# Mutating a minibinder against NusB

The target is the transcription antitermination protein NusB from Gammaproteobacteria.

Target sequence: MPSGGWLIGIPLNTLIFYFGFRLRRIRTITPMAKSPRGKRTETRRATLQALYQWQITKQDPKDIKFPEAWEFLPMDGNYFRELLREIPNCIAQLDTQLAPILDRPMNQINPVERAILWIGAYELIFRPDIPRRVAINEAVELAKTFGAEQSHKYINGVLDKMAINESIPHRT

Starting binder: ELSEEEKFEYLAQLMLDMMFVFHYAAENGLSEESILKRFIKIFKEFFPDIPYEEAKEAAKDFLEMLKEVEKEQ

A model of the two together, with the target as the first chain:
């Protein structure tokens, strides 16, 4: 019986074995990126997936079991635990600050884009050590990969507006 | 220059991203064309110099693998 899989209960070694023959050709043609993502970028990506799961399953984020394969991800583990704990705990504040900037109710925003907005808003409000341009750019890149077409422009506009509000009289 | 451990870690990232896209697409009724577009973008993050046709073929192969694994679940 599955142990309550995170997103998809597919064993990582099964994927690597099956896909390994096809990846061998790609590796012959072109090198793999030396560092495709930084630790914080990978952490935000993992947090997006966790927050998506939370919205869909209503499973408490503290109870989400991560796939065993996540042990091998080059993440910032402390930051990951922070995001999974703090974002749900302050969701009401995040929604309150996002709502007046959005062009529609929060519940009409796609769950992927909503999770991206939560991560971006959290960093803008609660992580002043993270440059605002970094927080916004990271959210935009998540939207380019996982969001609906053109959603990255919407997310950029929303978070840019929020950054102005959080930095009065400081503007970037 | 990547160690074997680093290669494994980055392949795990690649595969988990594509699994997330596949799962999200199924729940939200996205077309196969939309899935492949996202897979291609992800492949280019991990293989930045990959020719487009190679990324497209790899994306198709990975999609077919995920469908096959899903049937076995």
């Amino acid at each position: 019986m599955p142990s309550g899989g995170w997103l998809i209960g597919i064993p990582l070694n099964t994927l690597i074995f099956y896909f390994g023959f096809r990846l061998r050709r790609i590796r012959t043609i072109t090198p793999m990126a030396k560092s495709p993502r930084g630790k914080r970028t990978e952490t935000r990506r993992a947090t997006l997936q966790a927050l998506y799961q939370w919205q869909i399953t209503k499973q408490d984020p503290k109870d989400i079991k991560f796939p065993e394969a996540w042990e091998f991800l080059p993440m910032d583990g402390n930051y990951f635990r922070e995001l999974l704990r703090e974002i749900p705990n302050c969701i009401a504040q995040l929604d309150t600050q996002l709502a007046p900037i959005l062009d529609r109710p929060m519940n009409q925003i796609n769950p992927v884009e909503r999770a991206i907005l939560w991560i971006g808003a959290y960093e803008l409000i609660f992580r002043p050590d993270i440059p605002r341009r970094v927080a916004i750019n990271e959210a935009v890149e998540l939207a380019k990969t996982f969001g609906a077409e053109q959603s990255h422009k919407y997310i950029n506009g929303v978070l840019d507006k929020m950054a102005i509000n959080e930095s009065i009289p400081h503007r970037t | 220059e990547l160690s074997e451990e680093e290669k494994f870690e980055y392949l795990a990232q690649l595969m988990l991203d594509m699994m997330f896209v596949f799962h999200y697409a199924a729940e939200n009724g996205l077309s196969e064309e939309s899935i492949l577009k996202r897979f291609i973008k992800i492949f280019k993050e991990f293989f930045p110099d990959i020719p487009y046709e190679e990324a497209k073929e790899a994306a198709k192969d990975f999609l077919e693998m995920l469908k096959e694994v899903e049937k076995e679940q």

All structures and outcomes here are computed predictions, untested by experiment.

## 1. Leu2, Leu11, Leu66

Is it true that mutating the binder's Leu2 to Phe, Leu11 to Val and Leu66 to Glu would leave binding unaffected? No, predicted binding drops, so the starting design remains the template, the best design so far.

Originally, Leu2 and Leu11 both rest against target Met32, while Leu66 has no stable target partner. The variant cannot be placed reliably on NusB, so its contacts offer no explanation.

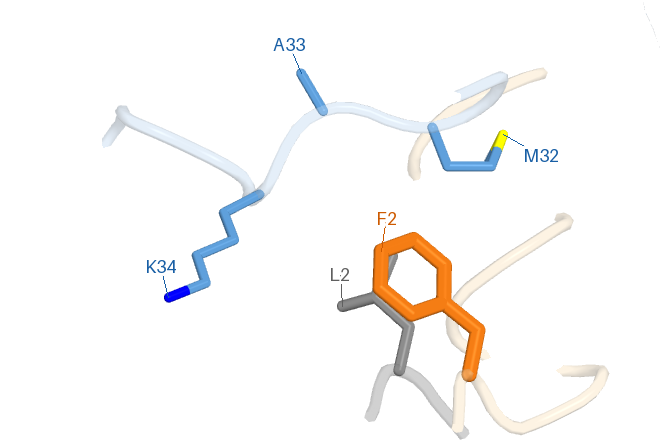
Leu2 to Phe near target Met32, Ala33 and Lys34, with the old side chain gray, the new one orange and target residues blue. In every panel, a dashed line is a polar contact in that particular model; a bond that most other predictions lack is treated as absent in the text.

## 2. Leu2, Lys7, Asp61

How does a variant with Leu2 to Phe, Lys7 to Arg and Asp61 to Leu bind compared with the template? More weakly, by prediction.

Phe2 still reaches target Met32, and Arg7 finds no lasting partner. Leu61, in helix 3, touches target Arg22 but cannot form the salt bridge that Asp made, a plausible cost.

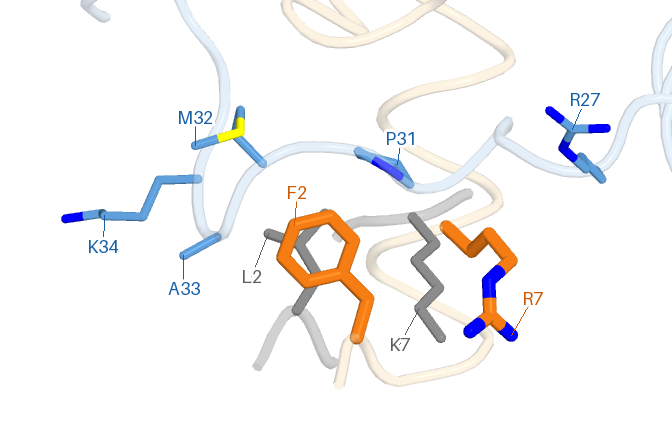
Leu2 to Phe and Lys7 to Arg, with target Arg27 and Pro31 through Lys34.

## 3. Arg38, Phe46, Glu68

With Arg38 to Leu, Phe46 to Tyr and Glu68 to Asp, does binding drop? Yes, it is expected to.

Leu38, in helix 2, cannot supply arginine's hydrogen bond to the backbone of target Gly147. Tyr46 hydrogen-bonds to target Arg37 but gives up packing on Pro36. Position 68 has no steady target contact either way, making the other mutations likelier causes.

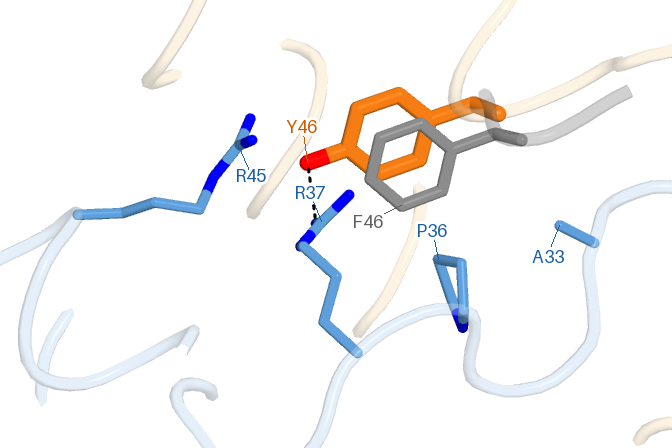
Phe46 to Tyr, with target Ala33, Pro36, Arg37 and Arg45.

## 4. Gln13, Pro48

Is Gln13 to Glu with Pro48 to Leu beneficial, detrimental or neutral? Detrimental, according to the prediction.

Glu13, in helix 1, keeps glutamine's packing but brings a negative charge close to target Glu42, which probably repels it. In the loop after helix 2, Leu48 loses proline's contact with target Ala33. Either could contribute.

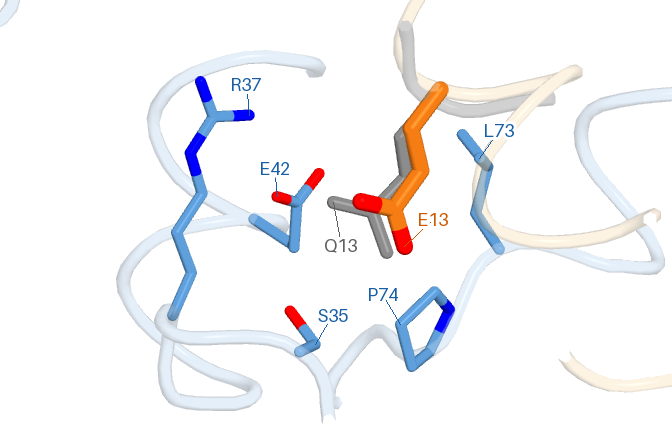
Gln13 to Glu, with target Glu42, Leu73 and Pro74.

## 5. Glu9, Glu68, Gln73

How would binding shift if the binder took on Glu9 to Asp, Glu68 to Asn and Gln73 to Glu? It would likely weaken.

Asp9 settles against target Pro74, which Glu only grazed, and the other positions remain peripheral. These contacts do not explain the decline, although elsewhere binder Tyr10 loses its hydrogen bond to the backbone of target Lys34.

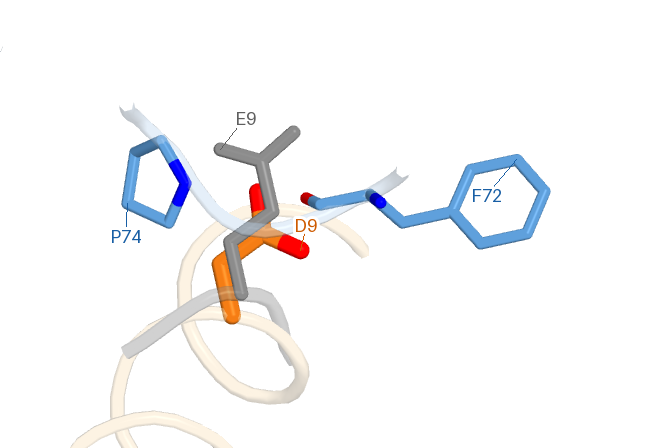
Glu9 to Asp, with target Phe72 and Pro74.

## 6. Leu2, Tyr24, Lys41

Do Leu2 to Lys, Tyr24 to Asp and Lys41 to Asn help or hurt? They hurt predicted binding.

Lys2 lets go of target Met32 and Lys34. Asp24 hydrogen-bonds to target Tyr52 but loses the ring's contacts with Asn110 and Val112. The shorter Asn41 no longer bonds to target Thr145. Each mutation removes contacts, so the cost may be shared.

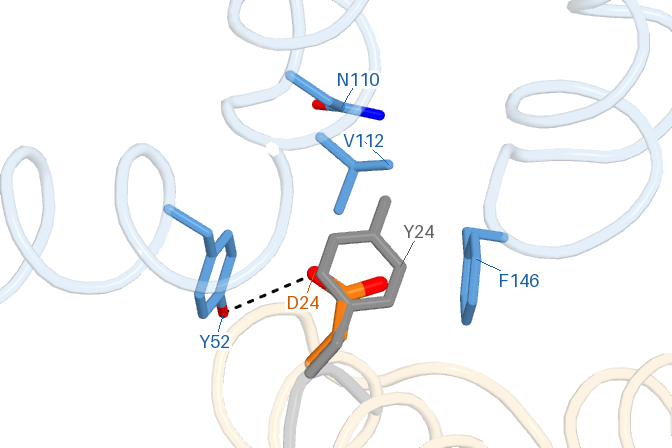
Tyr24 to Asp, with target Tyr52, Asn110, Val112 and Phe146.

## 7. Glu9, Asp61

Is it true that Glu9 to Arg with Asp61 to Glu would leave binding unaffected? Yes, the prediction is essentially unchanged, and the template stays.

Glu61 preserves the salt bridge to target Arg22 and also touches Phe19, suggesting that either acid serves here. Arg9 gains a hydrogen bond to the backbone of target Phe72, but binder Leu16 slips off target Ala69 and Trp70. Gains and losses may cancel.

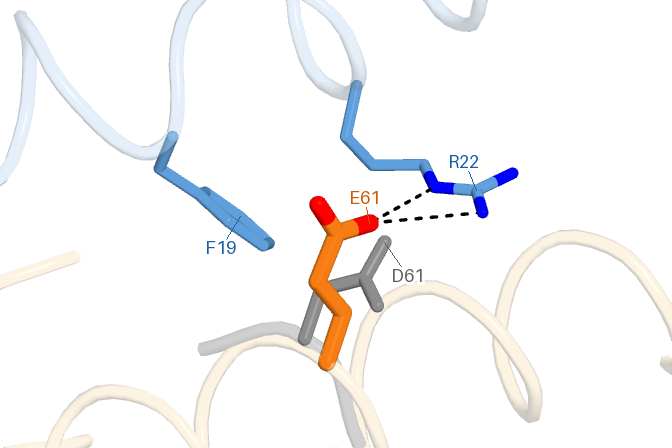
Asp61 to Glu, with target Phe19 and Arg22.

## 8. Gln13, Leu16, Glu27

How does a variant with Gln13 to Ser, Leu16 to Arg and Glu27 to Lys compare with the template? It is predicted to bind more tightly and becomes the new template.

Arg16 keeps leucine's packing on target Trp70 and Leu73 and adds a salt bridge to Glu42, despite the nearby positive Arg37. Ser13 trades glutamine's packing for a hydrogen bond to the same Glu42. Lys27 loses a hydrogen bond to target Tyr52. Satisfying Glu42 plausibly drives the gain, though no mutation is tested alone.

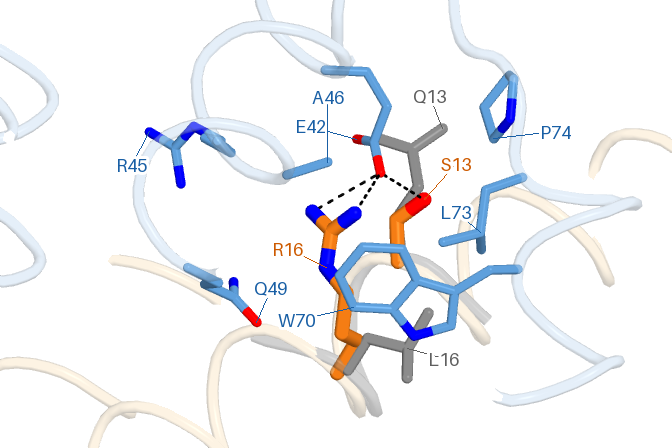
Leu16 to Arg and Gln13 to Ser, with target Glu42, Arg45, Trp70 and Leu73.

## 9. Glu9, Phe46

With Glu9 to Tyr and Phe46 to Tyr, does binding drop? Yes, the model has it falling.

Tyr9 lies against target Phe72, as Glu does in the template. Tyr46 retains phenylalanine's contacts and adds a hydrogen bond to target Arg37, while binder Tyr10 loses its bond to that residue's backbone. The cause is unclear, but both variants carrying Tyr46 fare worse.

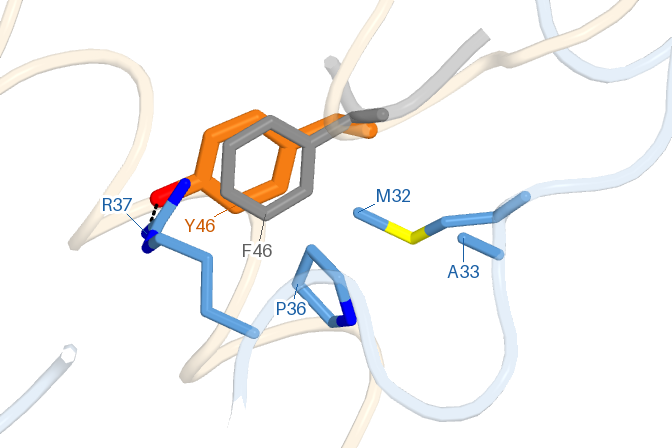
Phe46 to Tyr, with target Met32, Ala33, Pro36 and Arg37.

## 10. Ser13, Arg16

Is Ser13 to Gln with Arg16 to Asp beneficial, detrimental or neutral? Strongly detrimental to predicted binding.

Gln13 regains its original packing but drops the hydrogen bond to target Glu42. Asp16 pairs with target Arg45 and hydrogen-bonds to Gln49 and Trp70, yet forfeits the Glu42 salt bridge and arginine's broad packing. A short acid seems a poor fit where both Leu and Arg supply nonpolar surface.

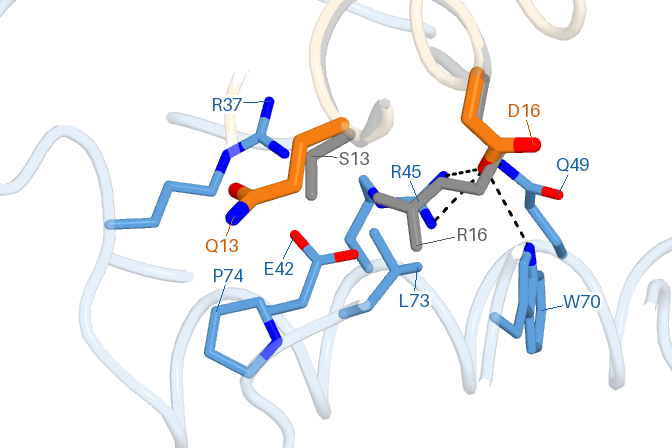
Arg16 to Asp and Ser13 to Gln, with target Glu42, Arg45, Gln49 and Trp70.

## 11. Phe8, Tyr24, Met65

How would binding shift with Phe8 to Lys, Tyr24 to Pro and Met65 to Lys? It would probably weaken sharply.

In the template, Phe8 covers target Ile16, Tyr24 meets Tyr52 and Val112, and Met65 lies on Leu15, Tyr18 and Phe19. The variant has no dependable modelled position, so explanations are tentative: charges may suit these nonpolar patches badly, and proline may distort helix 1.

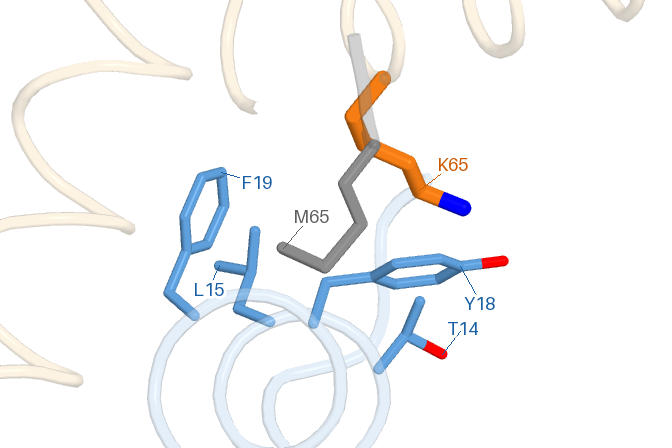
Met65 to Lys, with target Thr14, Leu15, Tyr18 and Phe19.

## 12. Ile42, Glu54

Do Ile42 to Arg and Glu54 to Arg help or hurt? They are expected to hurt.

Arg42 abandons isoleucine's packing on target Thr145 and sits near the like-charged Arg45. Arg54 loses glutamate's salt bridge to target Arg25 and its contact with Ile29. Positive charge appears unwelcome near these target arginines.

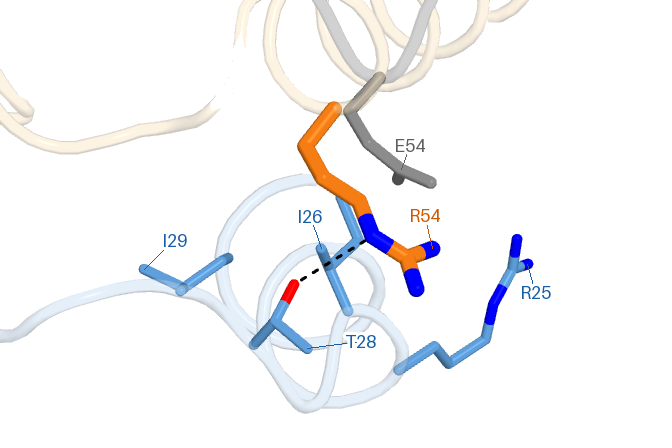
Glu54 to Arg, with target Arg25, Ile26, Thr28 and Ile29.

## 13. Leu11, Asp17

Is it true that Leu11 to Met with Asp17 to Ala would leave binding unaffected? No, computed binding falls steeply.

Asp17, midway along helix 1, forms salt bridges with target Arg37 and Arg45 and hydrogen-bonds to Gln49. Alanine keeps only the contact with target Phe146. Losing this polar network is the likeliest cause, although Met11 also gives up leucine's contact with target Met32.

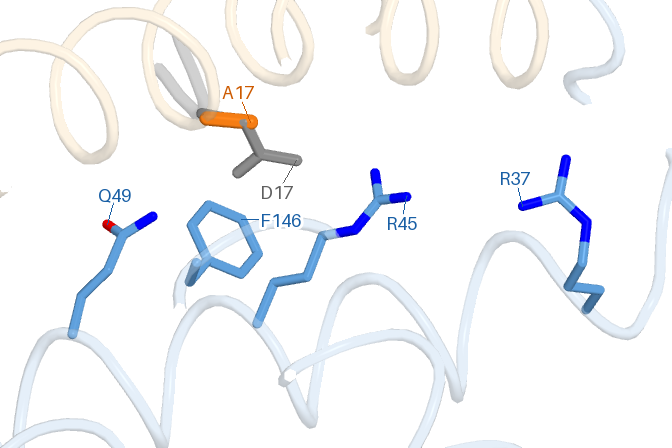
Asp17 to Ala, with target Arg37, Arg45, Gln49 and Phe146.

## 14. Tyr10, Asn28

How does a variant with Tyr10 to Arg and Asn28 to Glu compare with the template? Its predicted binding is tighter, and it takes over as the template.

Tyr10 was bonded to the backbone of target Arg37. Arg10 instead hydrogen-bonds to the backbone of target Ala33 and Lys34 and packs against Met32 and Pro36; a long hydrogen-bond donor suits a loop's exposed carbonyls. Glu28 hydrogen-bonds to target Tyr52, which Asn only brushed in the previous template, and reaches Pro111. Either mutation could account for the gain.

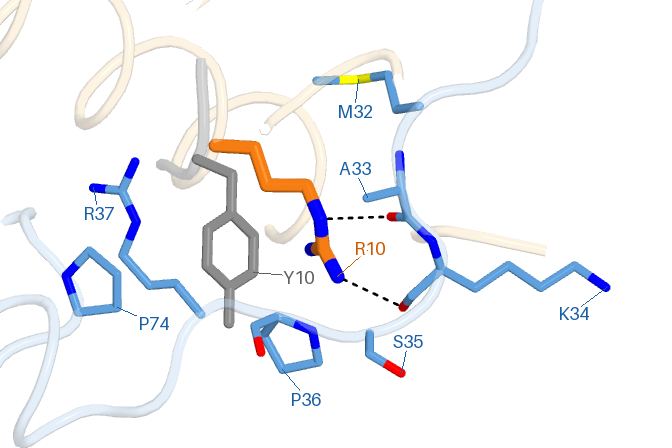
Tyr10 to Arg, with target Met32 through Arg37 and Pro74.

## 15. Arg38, Ile50, Gln73

With Arg38 to Ala, Ile50 to Val and Gln73 to Tyr, does binding drop? Yes, a drop is predicted.

Val50 keeps isoleucine's contacts with target Ile26 and Thr30, and Tyr73 adds packing on Gly9 and Ile10. Ala38, however, loses the hydrogen bonds to the backbone of target Phe146 and Gly147. As with Leu38 earlier, removing arginine is the leading suspect.

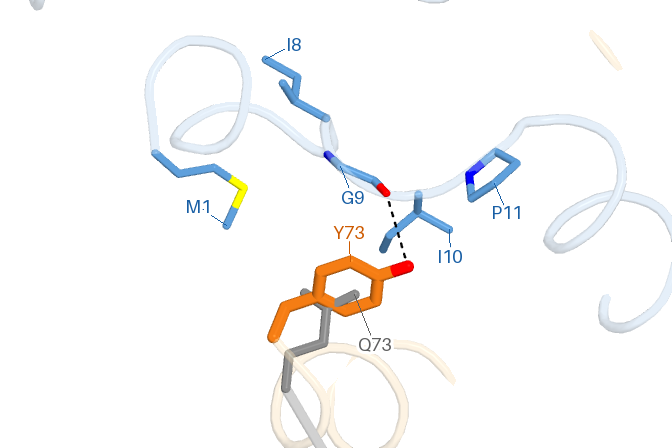
Gln73 to Tyr, with target Ile8, Gly9, Ile10 and Pro11.

## 16. Glu1, Lys7

Is Glu1 to Met with Lys7 to Phe beneficial, detrimental or neutral? Detrimental, as modelled.

Both new side chains find partners: Met1 meets target Arg27 and Thr28, and Phe7 meets Gly20, Leu23 and Arg27. But binder positions 2, 7 and 10 all leave target Met32, and Arg10 loses its bond to target Ala33. The new packing may come at the expense of the hold on that loop.

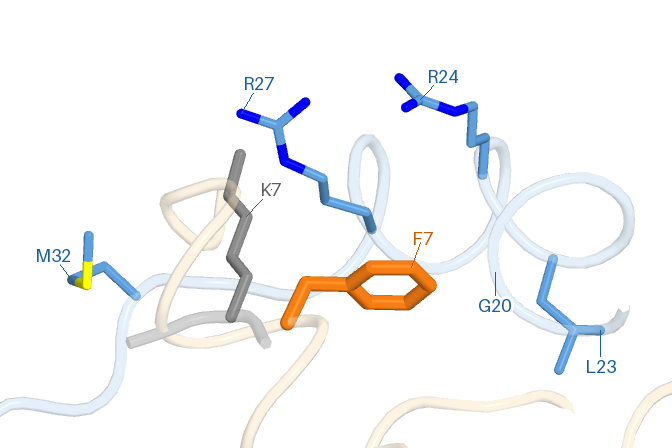
Lys7 to Phe, with target Gly20, Leu23, Arg27 and Met32.

## The final design

Variant 14 is the best overall, carrying Tyr10 to Arg, Gln13 to Ser, Leu16 to Arg, Glu27 to Lys and Asn28 to Glu. It is predicted to bind far better than the starting design, through a confidently modelled interface.

Final binder: ELSEEEKFERLASLMRDMMFVFHYAAKEGLSEESILKRFIKIFKEFFPDIPYEEAKEAAKDFLEMLKEVEKEQ

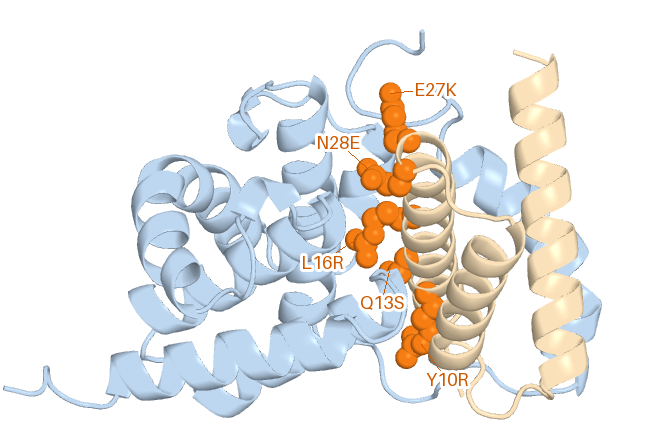
The final complex, with NusB pale blue, the binder pale orange and side chains that differ from the start as orange spheres.

## What NusB wants from a binder

Because mutations always came in groups, preferences at single positions are inferences. Along helix 1, the predictions favor Asp17 against target Arg37 and Arg45, with a small polar Ser13 and a long, positive Arg16 facing target Glu42. They also favor donors to the target's loop backbone, at Arg10 and Arg38, and Glu28 beside target Tyr52. Acids at binder positions 54 and 61 complement target Arg25 and Arg22.

Nonpolar packing completes the modelled interface. Binder Phe8, Met15 and Met65 cover the target helix bearing Ile16 and Phe19; Phe20 and Tyr24 meet target Tyr52 and Phe146; and Leu2, Leu11 and Phe47 gather around target Met32.

The predictions argue against acids at binder positions 13 and 16, arginine at 42 and 54, tyrosine at 46, and charge or proline in place of the nonpolar anchors. Above all, they favor new contacts that leave the existing salt bridges and backbone hydrogen bonds intact.